Biochemist: The target is the anti-anti-sigma regulatory factor from Paramagnetospirillum magneticum.

Target sequence: MDQIQFASFRPWSHKKSRSILTRWATEEFEYHMNISISHQDDTLTVRLDGTMDYTVTSQMNSLISDIGSIKAARVVVDLTKVARVDSVGLGMLHLAKDEIVSNGRHLTLRGASGNVRRLFELTDGDSSFHFE

Starting minibinder: NEELSDEELLEEYIKQSKLFLKFFDSFKENGNKEVSEEVVIELIEELGFSPEEIEKLSEIIGKLKESAFKKFKEFYKKTQKKLNQ

Structural biologist: Every structure here, and every verdict on whether binding strengthens, weakens or holds, is computed rather than measured.

Biochemist: What does F72->H do, in the binder's fourth helix?

Structural biologist: It is expected to hurt. F72 rests against target S87 and V88, and histidine may be too small or polar to replace it. That is only an inference, since the mutant cannot be placed reliably. The starting design remains the incumbent.

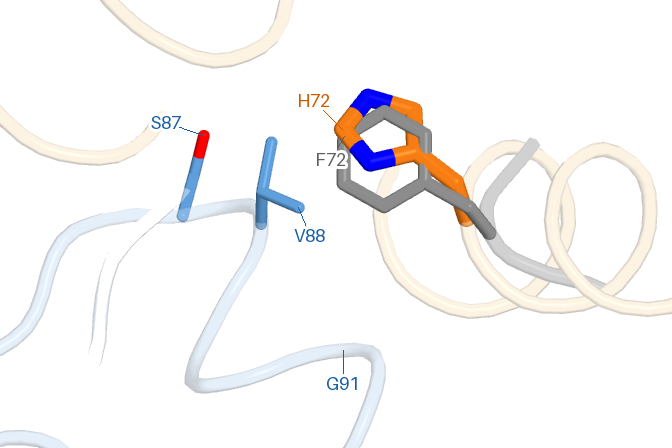
F72->H overlaid on the earlier pose, with the old side chain gray, the new one orange, and target S87, V88 and G91 blue. In every panel, a dashed line is a polar contact in that particular model; the text follows the consensus of the predictions, so the two can differ.

Biochemist: And E3->N, in the opening loop?

Structural biologist: It ties with the incumbent in silico and is not kept. Neither side chain holds a contact with the target, though the pose moves and binder F72 leaves target S87.

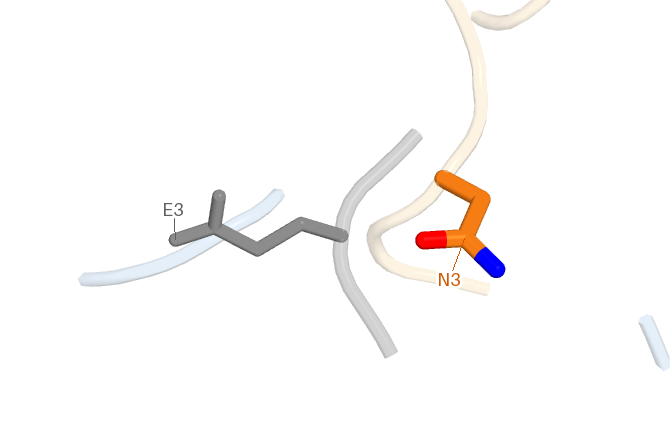
E3->N, with no target residue close enough to show.

Biochemist: What about E8->F in helix 1?

Structural biologist: No real change is expected, so the incumbent stays. Neither residue engages the target, leaving the ring without a steady partner there. The binder shifts, trading some contacts elsewhere to no apparent benefit.

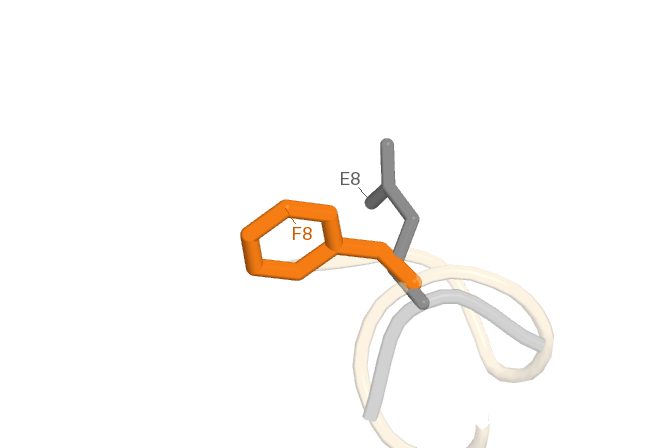
E8->F, with no target residue within drawing distance.

Biochemist: How does Q16->E/E53->N/F72->Y/F75->L fare?

Structural biologist: It outperforms in silico and becomes the incumbent. E16 keeps the hydrogen bond to the backbone of target S87 and adds a salt bridge with target R84, despite the like charge of nearby D86. Y72 preserves the ring's packing while adding a hydrogen bond to target S87. L75 holds target L90 and H94 but loses T123, and position 53 only grazes the target either way. The new polar bonds may contribute, but no substitution is isolated.

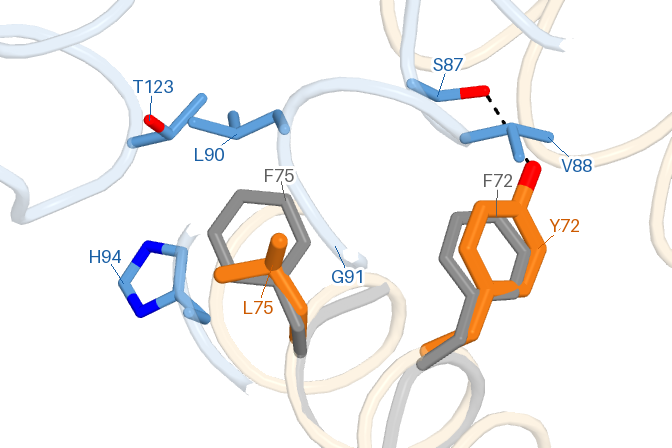
F75->L and F72->Y beside target S87, V88, L90, H94 and T123.

Biochemist: On that background, what of D6->S/E16->N/V40->Y/E52->L?

Structural biologist: This mutant underperforms in silico and is dropped. S6 loses the salt bridge to target R118, and N16 gives up both the bridge to target R84 and the bond to S87. Y40 gains packing against target W12 and L52 brushes W24, apparently too little to repay the loss of two charge pairs.

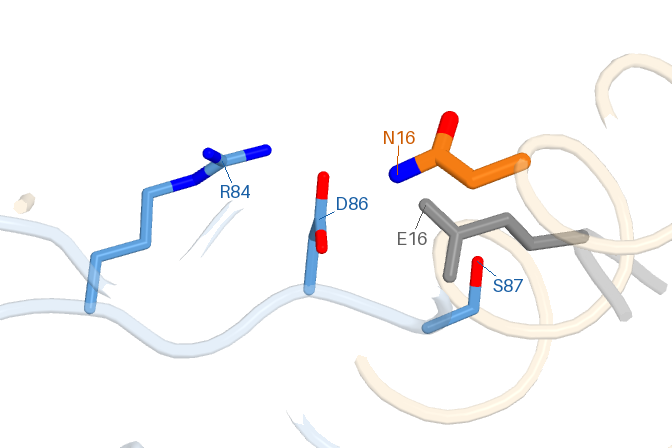
E16->N near target R84, D86 and S87.

Biochemist: What happens with E16->D alone?

Structural biologist: It is expected to hurt, so E16 stays. Aspartate keeps the charge but is one carbon shorter. It loses the bonds to target R84 and S87 and sits near the target's acidic D53 and D86, which suggests repulsion without compensating bonds.

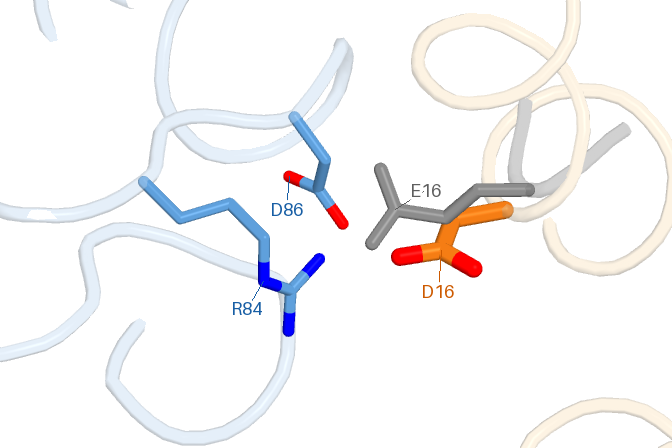
E16->D with target R84 and D86.

Biochemist: And S17->A/P51->E/I60->M?

Structural biologist: It outperforms by a wide margin in silico and takes over as incumbent. A17, like the serine, only skims target S87. E51 loses proline's contact with target W12, and M60 keeps target T57 but leaves Y54 and T55. In the shifted pose, binder K56 meets target Y54. These changes, mostly losses, do not explain the gain.

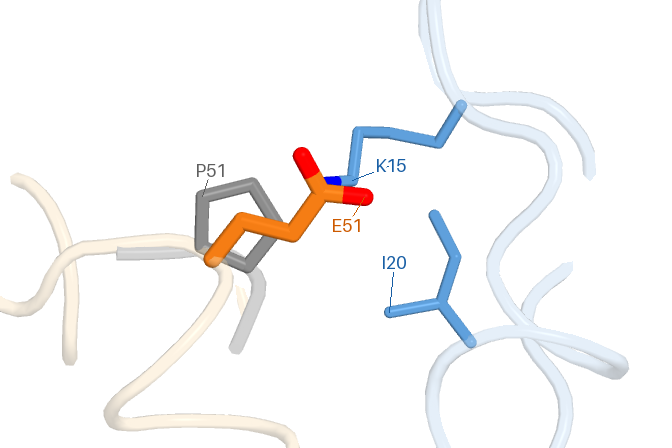
P51->E with target K15 and I20.

Biochemist: What does E34->F/M60->L/K63->T do?

Structural biologist: That combination is expected to hurt badly, and the incumbent stands. F34 loses glutamate's hydrogen bond to target S8 and finds no replacement. The backbone at binder position 63 no longer bonds to target N61, while L60 still meets target T57. The lost bonds may matter, but the blame cannot be divided.

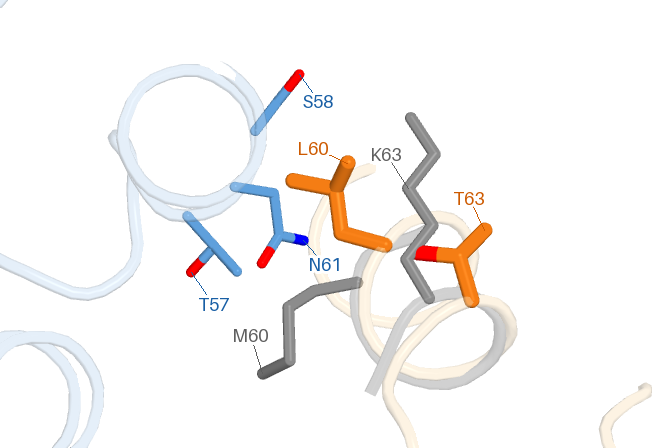
M60->L and K63->T beside target T57, S58 and N61.

Biochemist: How about F27->L/S58->P/K63->L?

Structural biologist: It underperforms severely in silico and is discarded. Beforehand, binder F27 and S58 lightly touch target I4, and the backbone of K63 bonds to target N61. The mutant has no dependable pose to compare. Proline could disrupt helix 3, since it lacks the backbone NH that helical hydrogen bonding needs.

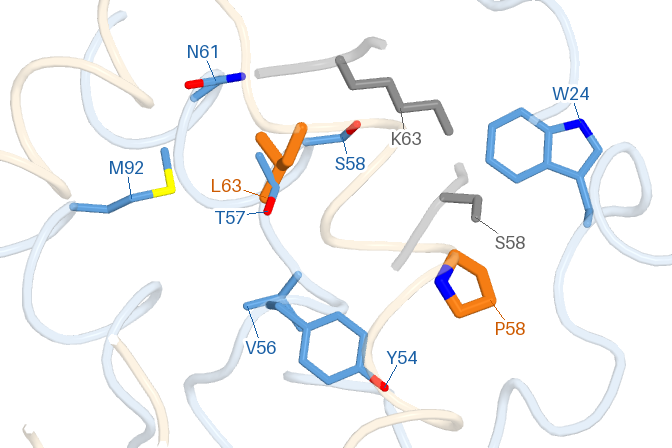
K63->L and S58->P overlaid on the earlier pose, near target W24, Y54, T57 and N61.

Biochemist: And Y13->S, in helix 1?

Structural biologist: This substitution is expected to hurt greatly, so Y13 stays. Its ring lies against target S87, L90 and L119, and with serine no convincing complex emerges. Such a small polar side chain probably leaves this largely hydrophobic patch uncovered.

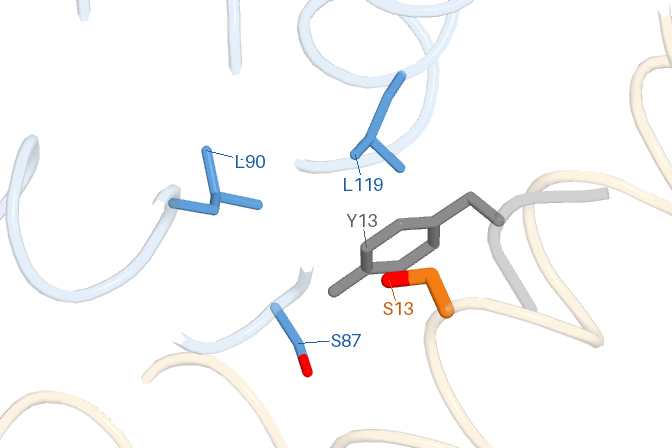
Y13->S with target S87, L90 and L119.

Biochemist: What comes of A17->Y/S58->W/S67->W/Y72->Q?

Structural biologist: In silico it underperforms heavily and is set aside. Three small residues that just reach target S87, I4 and L95, respectively, become bulky, while position 72 loses the ring that lies on target S87 and V88. Crowding and lost packing are both plausible, but the mutant's placement is too uncertain to say.

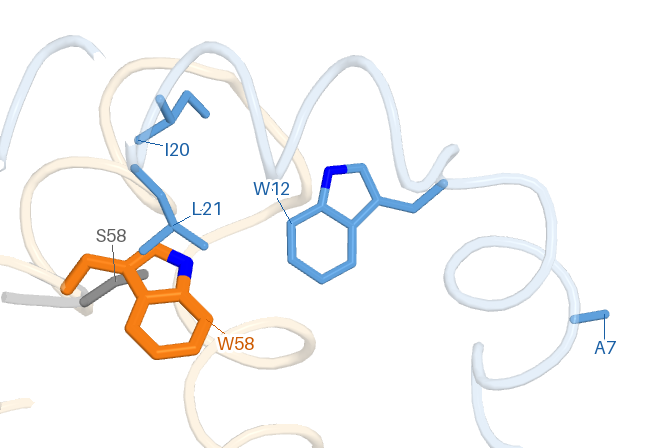
S58->W with target A7, W12, I20 and L21.

Biochemist: What about I61->A, in helix 3?

Structural biologist: It is expected to help, and this mutant is the new incumbent. Neither residue makes a lasting target contact, and elsewhere binder N53 loses a hydrogen bond to target Y31. The contacts offer no explanation.

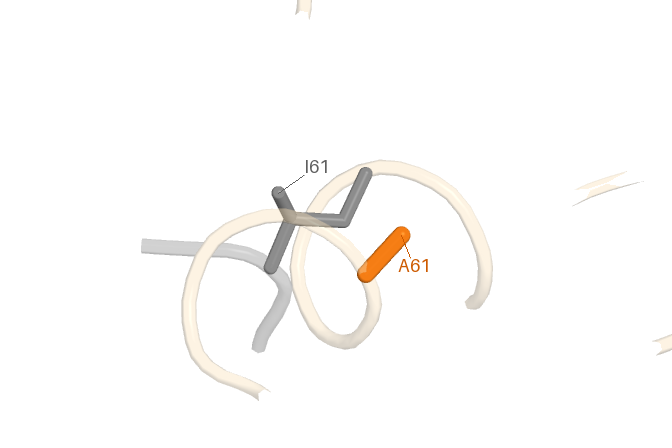
I61->A, with no target residue near enough to appear.

Biochemist: How does N1->S/S26->V/K65->S/A68->Q compare?

Structural biologist: It underperforms sharply in silico, leaving the incumbent in place. Positions 1 and 26 stay clear of the target. Q68 gains a hydrogen bond to target N61 and packing against L95, but N61 loses its contacts with binder K65 and the backbone of K63. That exchange does not clearly account for so large a drop.

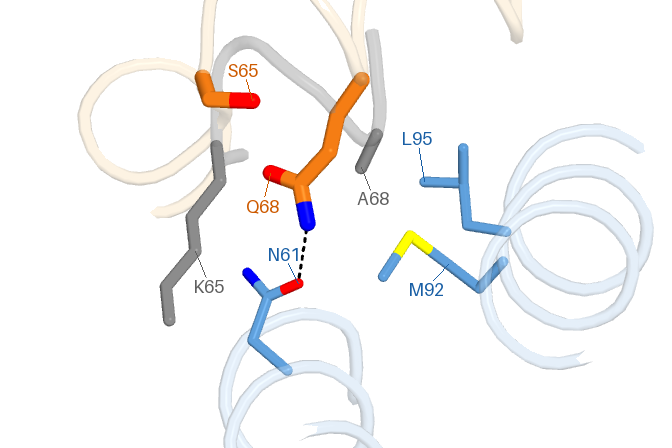
A68->Q and K65->S near target N61, M92 and L95.

Biochemist: And F24->L/K33->W/E34->F?

Structural biologist: These are expected to hurt considerably and are not kept. L24 loses the ring's contact with target V88, and binder F20 slips off target Y54. Positions 33 and 34, previously unengaged, now meet target I4 and graze F9, respectively. The lost aromatic packing may outweigh those additions.

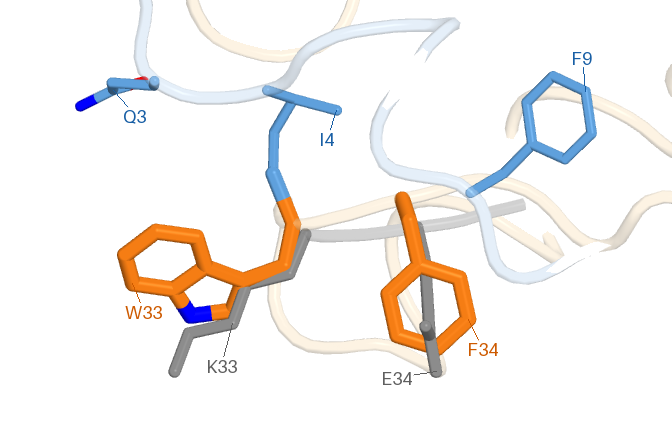
K33->W and E34->F with target Q3, I4 and F9.

Biochemist: What of K28->A/S36->L/A68->Q/L75->I?

Structural biologist: This mutant outperforms the incumbent in silico and replaces it. Position 28 stays off the interface, while L36 gains a hydrophobic contact with target I4. I75 keeps target L90 and H94 and adds T123. Q68 again reaches target N61 and L95, where alanine hardly made contact. Fuller packing may help, but Q68 appears in both a losing and a winning mutant, so its own effect is unresolved.

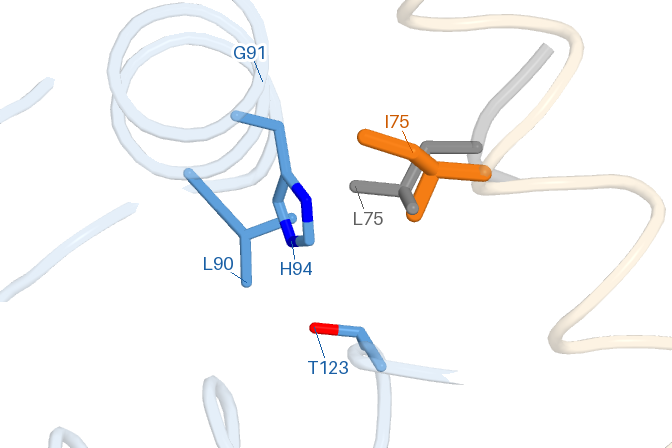
L75->I beside target L90, G91, H94 and T123.

Biochemist: What does E16->D do on this background?

Structural biologist: Here it is expected to hurt badly, and E16 stays. Glutamate makes hydrogen bonds to target S87, including its backbone. Aspartate trades them for a salt bridge with target R84, and binder N53 loses its backbone bond to target Y54. Since aspartate underperforms both with and without that bridge, reaching S87 seems to matter more than charge pairing.

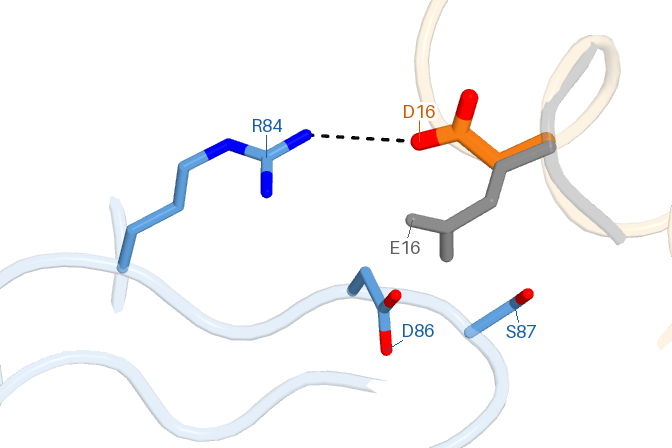
E16->D with target R84, D86 and S87.

Biochemist: Which design comes out best overall?

Structural biologist: The one carrying Q16->E/S17->A/K28->A/S36->L/P51->E/E53->N/I60->M/I61->A/A68->Q/F72->Y/F75->I. It far outperforms the start in silico, with a confidently predicted interface.

Final sequence: NEELSDEELLEEYIKEAKLFLKFFDSFAENGNKEVLEEVVIELIEELGFSEENIEKLSEMAGKLKESQFKKYKEIYKKTQKKLNQ

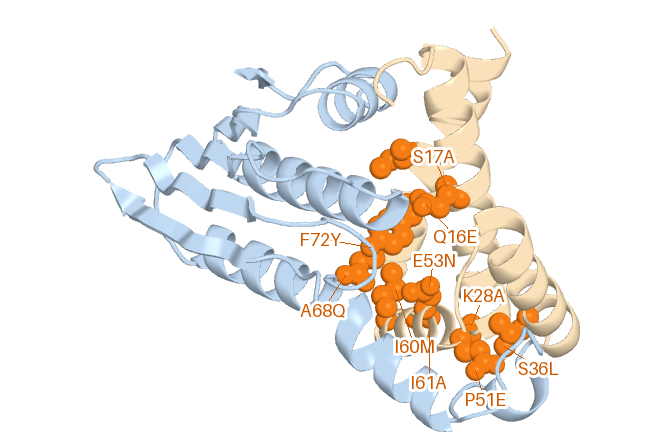
The final complex, with the target pale blue, the binder pale orange and the side chains that differ from the start as orange spheres.

Biochemist: So what does this target want from a binder?

Structural biologist: The predictions favor aromatic cover around target S87 and V88, supplied by binder Y13, F20, F24 and a tyrosine or phenylalanine at 72. They also favor a side chain at 16 long enough to hydrogen-bond to target S87, as glutamate does. Positions 13, 16 and 72 have the firmest evidence, from single substitutions.

Around that center, the modelled interface uses aliphatic side chains: binder L9 and L10 against target L119 and L122, I75 against target L90 and H94, M60 against target T57 and V88, and L36 against target I4. Binder D6 and K71 pair with the opposite charges of target R118 and D98, while binder N53 and Q68 hydrogen-bond to target Y54 and N61. Alanine is favored over isoleucine at binder position 61, for unclear reasons.

The predictions argue against serine at 13, aspartate at 16 and histidine at 72. With less certainty, because the evidence comes from combined substitutions, they also disfavor removing the charge at 6 or the ring at 24, putting proline at 58, and adding bulky aromatics at 17, 34, 58 or 67.